Mutational analysis of a nanobody against a formylmethanofuran dehydrogenase subunit E domain-containing protein

The target was a bacterial formylmethanofuran dehydrogenase subunit E domain-containing protein, with the sequence: MRDPLAELLGALEPGGTFRYTYEDAVKLSGHSCPTVAGAYLMTAVALRALYPDGVGVRGEVEVAMGGPPDDGGTGPMAQVIALLTGAAPQTGFGGLMGKFRRKDLLTFDPALRGRVRFRRVDTGAAVEVTYSPASVPPAPEMSPLMVAVLGGRATAEEQRRFGALWQARVRDILTGDPARVVQVARAA

The starting nanobody, numbered sequentially and not by an antibody scheme, was: QGQLVESGGGLVQPGGSLRLSCADAGDLSQSLALAWYRQAPGKERELVARINILDITVYADFVKGRFTISRDNAKSTLYLQMNSLKPEDTAMYYCARTSLLPKNRDGFDYWGQGTRVTVSA

A model of the two together, with the target as the first chain:
Amino acid sequence: MRDPLAELLGALEPGGTFRYTYEDAVKLSGHSCPTVAGAYLMTAVALRALYPDGVGVRGEVEVAMGGPPDDGGTGPMAQVIALLTGAAPQTGFGGLMGKFRRKDLLTFDPALRGRVRFRRVDTGAAVEVTYSPASVPPAPEMSPLMVAVLGGRATAEEQRRFGALWQARVRDILTGDPARVVQVARAA
Amino acid sequence: QGQLVESGGGLVQPGGSLRLSCADAGDLSQSLALAWYRQAPGKERELVARINILDITVYADFVKGRFTISRDNAKSTLYLQMNSLKPEDTAMYYCARTSLLPKNRDGFDYWGQGTRVTVSA
Repeated sequence: MRDPLAELLGALEPGGTFRYTYEDAVKLSGHSCPTVAGAYLMTAVALRALYPDGVGVRGEVEVAMGGPPDDGGTGPMAQVIALLTGAAPQTGFGGLMGKFRRKDLLTFDPALRGRVRFRRVDTGAAVEVTYSPASVPPAPEMSPLMVAVLGGRATAEEQRRFGALWQARVRDILTGDPARVVQVARAA
Repeated sequence: QGQLVESGGGLVQPGGSLRLSCADAGDLSQSLALAWYRQAPGKERELVARINILDITVYADFVKGRFTISRDNAKSTLYLQMNSLKPEDTAMYYCARTSLLPKNRDGFDYWGQGTRVTVSA
């Protein structure tokens, strides 16, 4: 993605880009899970739809999360989306002389009922994205393994299998057909 | 369909190579996923390789490192580089895509007409 603020302040050469990987999202969050994977995938899909002819522009996308910040995975998703888009909540950068604002570009709107809306500031073009990780279900043995691991009763082998199955699901979400877990629609 | 056109098939000896191309009259960058499938006579169509919107690739087990899927968004073209070809690779090869918008629920939405690959001594 391009970043006009980073270009202005010398963190990028003119026309340079930031490339954010899934690993960057994991480093931000401190874990690799269906929520972090979903946020990464949803953002990639939305930016491709909004910027069909070019590279997306950080800080020029507004994001509305479809739930309150403390509900389920909404907060962690918002953190990843903010990293990738530059759309920050009220804690974000206030700008320079009325330009390059990051704060309040990301908001929480429970009326969207779990959808995430991405809107270009310059054109008003918008999409809404739904993420359905249940379409890639956990392995059947995850529930008893999780109980054993979280209860402190897991063997070393059970701990390794729990981690392997956890990451296998994340891998399936990221490597699969995105249509299995992500739905995109144009928004008004 | 009509938007996807495969090319690059032909007759090749075992151990040979081919590069398949798939051109889209539309814009391949507006796809959630792109794939190559193949179908031998009397057999079901099977996945060969897939590349998704994150540029993550998946290969069928029978590929065993011999094929490479790639895309060039500037040229609106999907490729399949096929090396170390075997007689069992003989099939019609189809490209397919799932559109980003507006309908992207179940599998691939668009298919090409196919290009024939024949591997024979």

All structures and mutational effects came from computation, and none was measured experimentally.

In the first trial, I53→F reduced predicted binding relative to the starting nanobody, which remained the template (the best design so far, on which each trial was built). I53, in CDR2, had packed against V45 and R48 on a target helix. The variant could not be placed reliably on the target, which suggested that the aromatic ring was too bulky for this site.

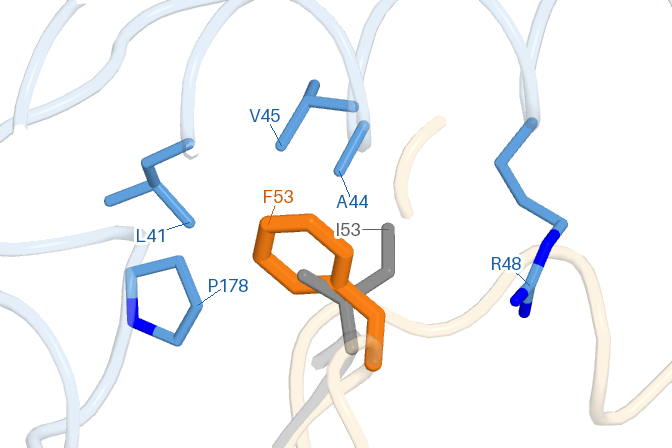
I53→F, overlaid on the template's pose near target V45 and R48, with the old side chain in gray, the new one in orange and target residues in blue. These views use one predicted model apiece and draw its polar contacts as dashes; only those that persist from model to model count as bonds in the text.

The CDR1 mutation L32→D was also inferior by the score. Leucine had rested on a nonpolar patch formed by target V45, P178 and A179, whereas aspartate gave no dependable binding mode. A carboxylate would probably be costly to bury there.

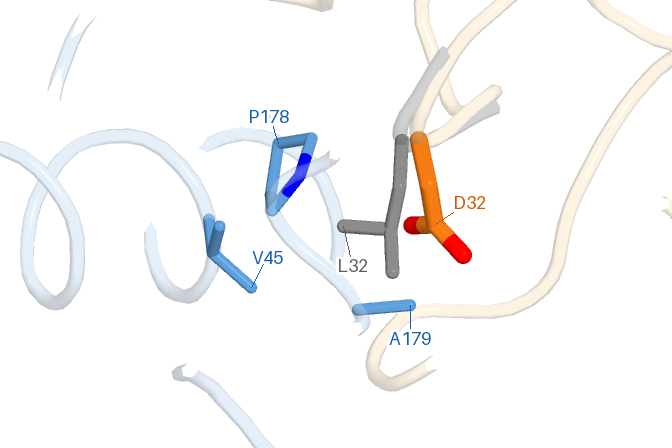
L32→D on the template's pose, with target V45, P178 and A179.

With N52→D in CDR2, predicted binding was essentially unchanged. N52 had hydrogen-bonded to the backbone of target L174 and G176 and packed against P178. The variant adopted a different pose, in which aspartate only grazed target P52, so the similar result did not show the two side chains to be interchangeable. Asparagine was retained.

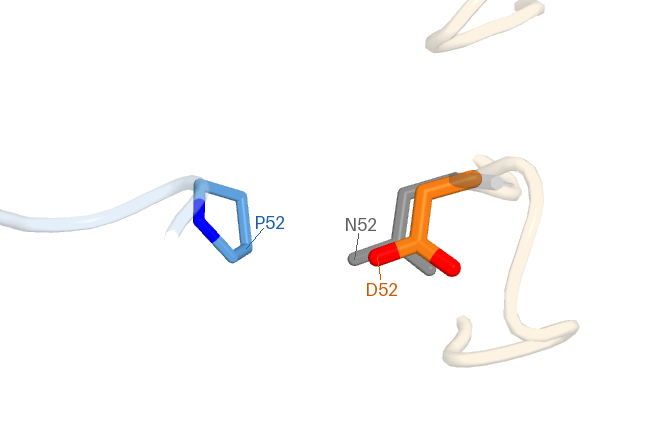
N52→D beside target P52, with the earlier nanobody overlaid on the variant's pose.

Next, L32→V reduced predicted binding. Where leucine had reached target V45, P178 and A179, valine left the position of the nanobody uncertain. Since valine is nonpolar but shorter, the patch appeared to require reach as well as hydrophobicity.

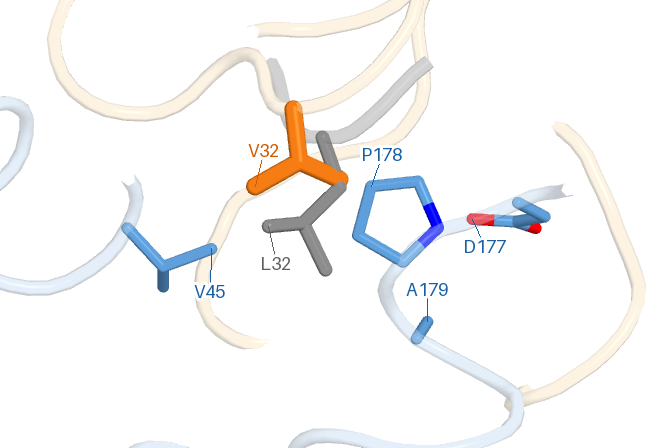
L32→V with target V45, D177, P178 and A179.

The fifth trial combined L101→F and P102→S in CDR3, and predicted binding was greatly improved. F101 kept the leucine's contacts with the target strand at V184, A185 and R186 and extended them to A49 and V127. Position 102 stayed peripheral, brushing target V184 as proline and Q183 as serine. Elsewhere, nanobody R105 gained hydrogen bonds to the backbone of target A179 and R180, while nanobody L100 lost its packing against V45. The broader nonpolar surface of the ring was a plausible cause, but neither mutation was tested alone. Both were carried into the new template.

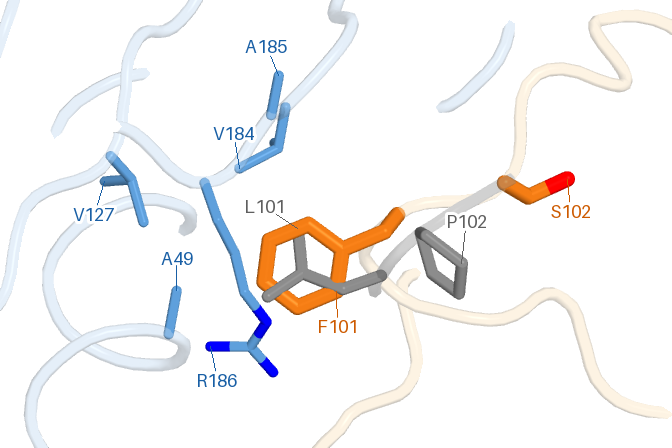
L101→F and P102→S with target A49, V127, V184, A185 and R186.

At the neighbouring position, L100→F was far inferior to this template by the score. L100 had lain against target R48 and A49, and its replacement yielded no reliable complex. The space beside this helix may have been too tight for a rigid ring.

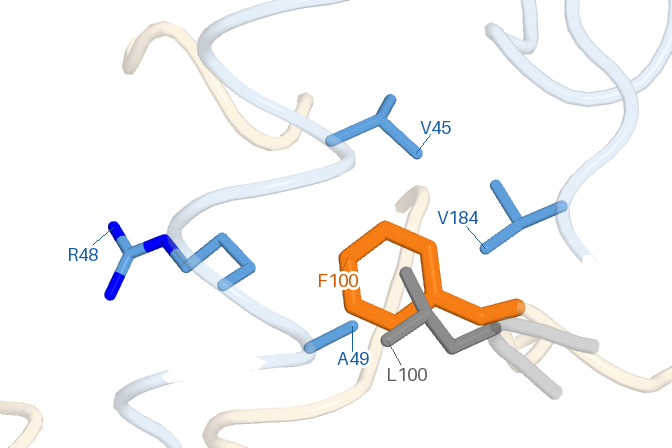
L100→F with target V45, R48, A49 and V184.

Predicted binding was reduced by N52→L. Leucine packed against target T175 and P178 but could not reproduce the asparagine's hydrogen bonds to the L174 and G176 backbone. Packing was also lost between nanobody Q30 and target P52, and between nanobody L54 and target L174. In this pose, nonpolar contact seemed a poor substitute for an amide paired with the backbone.

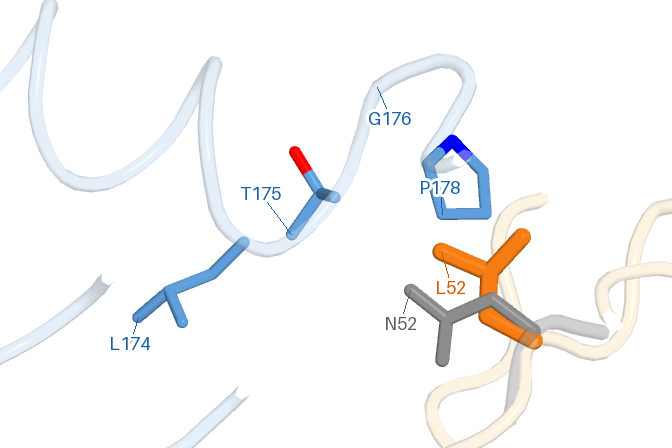
N52→L with target L174, T175, G176 and P178.

In the eighth trial, R105→Y in CDR3 sharply reduced predicted binding. Arginine had hydrogen-bonded to the backbone of target A179 and R180 and rested against Q183, whereas the tyrosine variant had no well-defined placement. Tyrosine presumably lacked the flexibility and multiple donor groups that suit arginine to backbone carbonyls.

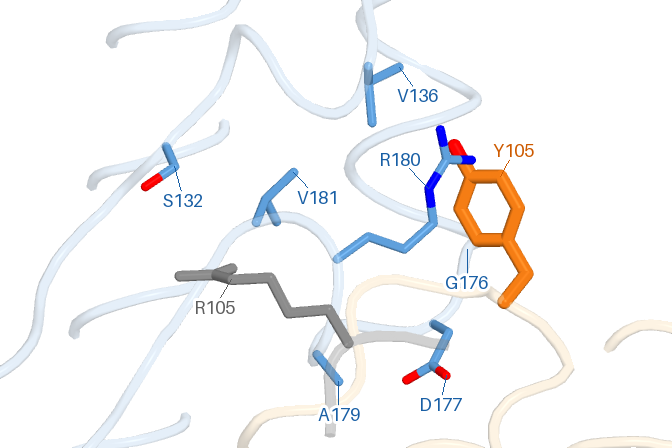
R105→Y on the template's pose, with target residues including A179, R180 and V181.

Pairing N52→L with G107→N gave a variant far inferior by the score. In the template, N52 bonded to the backbone of target L174 and G176, and G107 in CDR3 made only glancing contact with target D177. No credible pose emerged for the double mutant. The loss exceeded that from N52→L alone, suggesting an added penalty for replacing the glycine, although the contacts did not explain it.

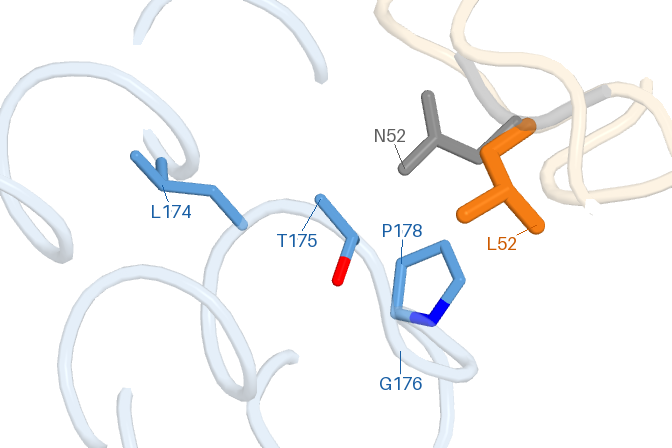
The N52→L mutation of the pair, with target L174, T175, G176 and P178.

When I53→F was repeated on the template carrying F101 and S102, predicted binding was greatly reduced. The isoleucine's packing against target V45 and R48 again gave way to an uncertain pose. The altered CDR3 evidently did not compensate for a ring at this position.

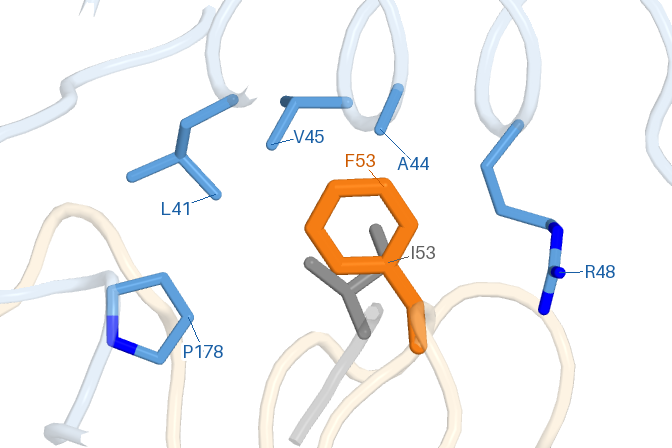
I53→F on the template's pose, with target L41, A44, V45, R48 and P178.

The CDR1 mutation A33→L improved predicted binding. Alanine had scarcely reached target D177 and P178, whereas leucine packed against D177, and nanobody R50 gained a hydrogen bond to the backbone of target G176. The longer side chain probably filled unused space beside this target loop. L33 was incorporated into the template.

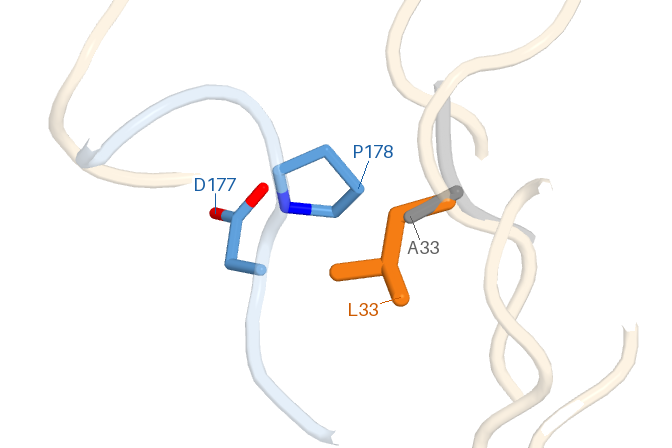
A33→L with target D177 and P178.

In the same CDR, Q30→W was inferior by the score. Glutamine had packed against target P52 and hydrogen-bonded to the backbone of R48. Tryptophan preserved the P52 contact and reached target R186 but lost the hydrogen bond, which was apparently worth more than the added surface.

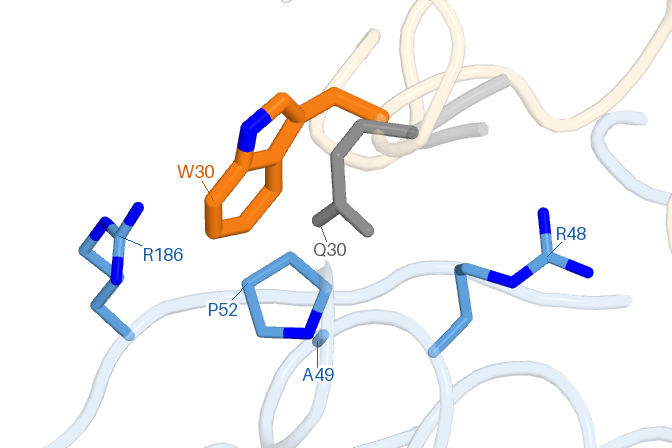
Q30→W with target R48, A49, P52 and R186.

A large reduction in predicted binding followed R105→I. Isoleucine has no side-chain donor with which to replace the arginine's bonds to the backbone of target A179 and R180, and the variant could not be positioned with any certainty. As with tyrosine, the result pointed to a need for a long, polar side chain.

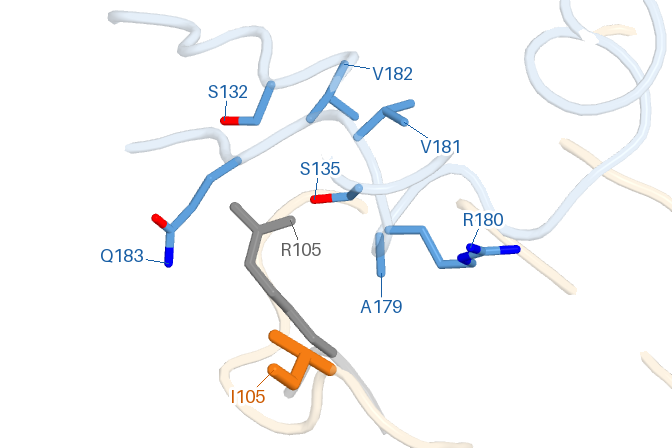
R105→I on the template's pose, with target residues including A179, R180 and Q183.

The fourteenth trial joined I53→A with R105→F and was far inferior by the score. I53 had packed against target V45, R48 and P178, and R105 had bonded to the A179 and R180 backbone. Without them, no trustworthy complex was obtained. The other substitutions at 105 suggested that losing arginine could suffice, so the effect of alanine at 53 remained unresolved.

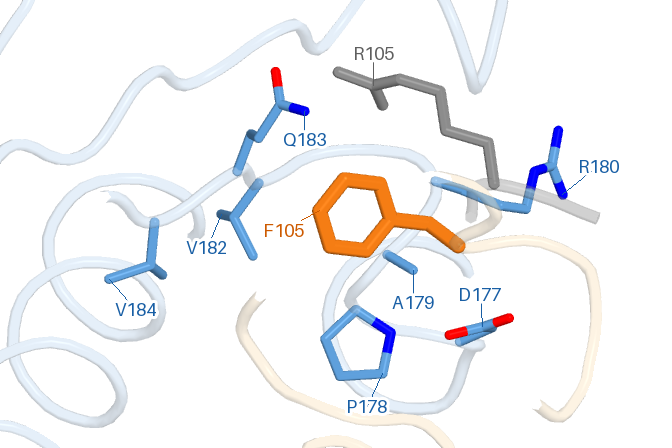
The R105→F mutation of the pair on the template's pose, with target residues including A179, R180 and Q183.

With T98→K in CDR3, predicted binding was greatly improved. Threonine had only skimmed target A179, but lysine packed against both D177 and A179 and formed a salt bridge with D177. Its length and positive charge probably let it engage an acidic group beyond the threonine's reach. The gain came despite the loss of the hydrogen bond between nanobody R50 and target G176, and this variant became the template.

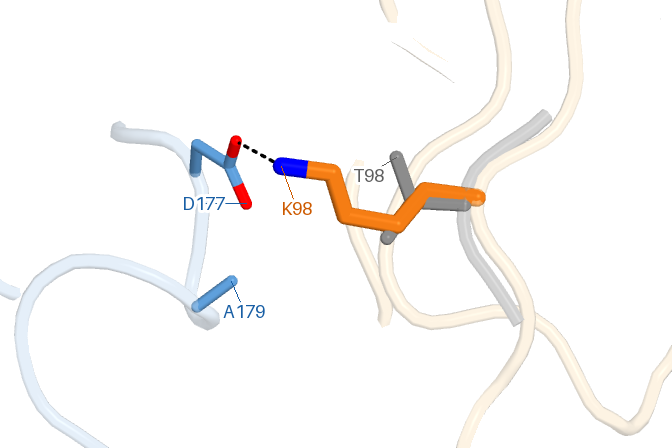
T98→K with target D177 and A179.

In CDR2, R50→Y left predicted binding about the same. Both residues hydrogen-bonded to the backbone of target T175 and packed against G176, and tyrosine added packing against T175. A positive charge therefore seemed dispensable here when those contacts were preserved. The template kept R50.

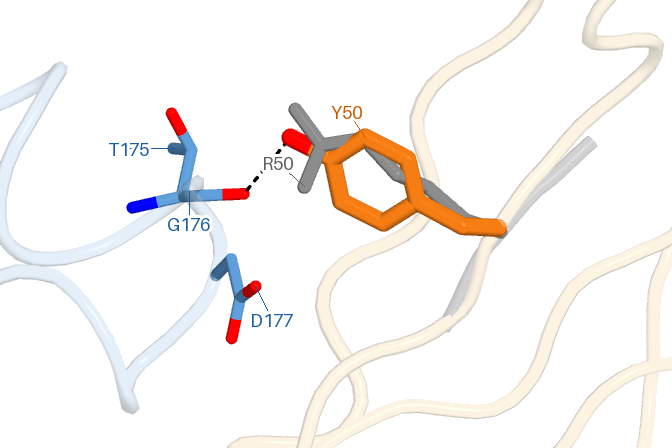
R50→Y with target T175, G176 and D177.

Tested again on the current template, L32→D greatly reduced predicted binding. Leucine had still covered target V45, P178 and A179, and aspartate once more left the binding mode undetermined. The contacts acquired elsewhere did not appear to offset a charge on this nonpolar patch.

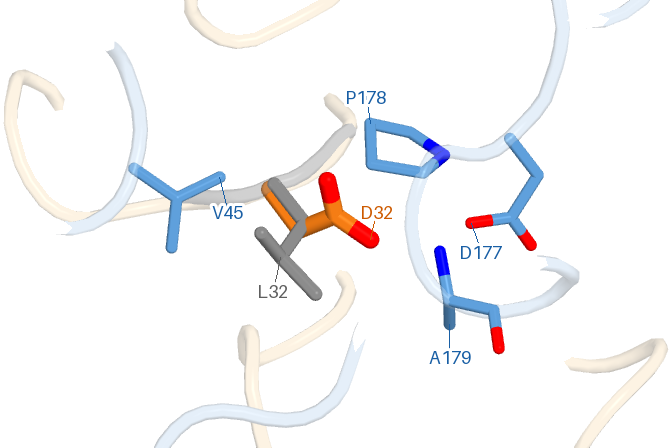
L32→D on the template's pose, with target V45, D177, P178 and A179.

The CDR3 mutation L100→V was inferior by the score and was not retained. Leucine had packed against target R48 and A49, while valine kept A49 but exchanged R48 for V184. Nanobody S29 gained a hydrogen bond to the backbone of target P52, and nanobody D27 came close to the similarly charged target D53. Either the shorter reach or this repulsion may have contributed.

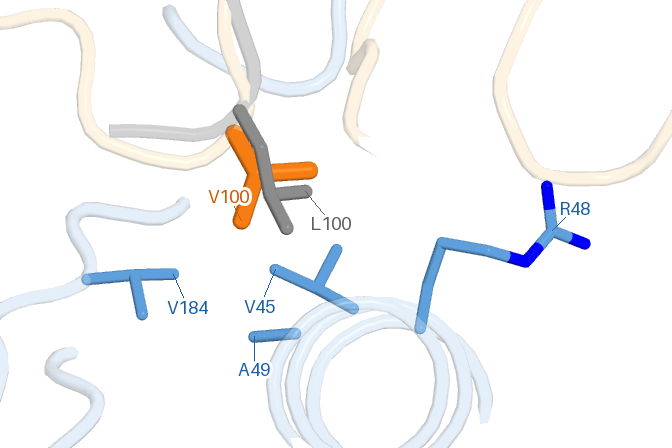
L100→V with target V45, R48, A49 and V184.

The best design overall was that of the fifteenth trial, which carried A33→L, T98→K, L101→F and P102→S. It was far superior to the starting nanobody by the score, and its interface was predicted with confidence. Its sequence was: QGQLVESGGGLVQPGGSLRLSCADAGDLSQSLLLAWYRQAPGKERELVARINILDITVYADFVKGRFTISRDNAKSTLYLQMNSLKPEDTAMYYCARKSLFSKNRDGFDYWGQGTRVTVSA

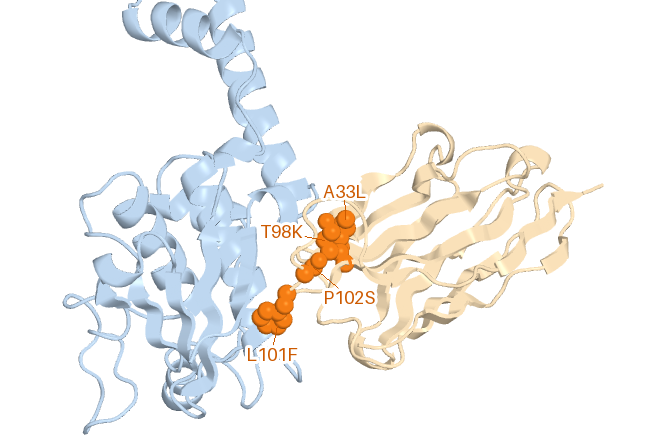
The whole final complex, with the target in pale blue, the nanobody in pale orange and the side chains that differ from the start as orange spheres.

Taken together, the predictions favored aliphatic side chains of closely matched size against the target helix bearing V45, R48 and A49. Nanobody L32, I53 and L100 filled this role, with L32 also spanning to target P178 and A179. L54 and I56, which were not varied, extended the packing over target Y40, L41, L174 and T175. An aromatic ring was accommodated at 101, facing target V127 and the V184 to R186 strand, although its benefit was seen only together with S102.

Along the target segment from L174 to R180, the predictions favored mainly polar partners: a lysine at 98 to pair with D177, an arginine at 105 to reach the backbone around R180 and, in this pose, an asparagine at 52 for the backbone of L174 and G176. Leucine at 33 added packing against D177, and position 50 accepted either arginine or tyrosine. Glutamine at 30 supplied a further backbone hydrogen bond, to target R48. For predicted binding, the changes to avoid were an acidic or shortened side chain at 32, phenylalanine at 53 or 100, valine at 100, and aromatic or aliphatic replacements for the hydrogen-bonding residues at 30, 52 and 105.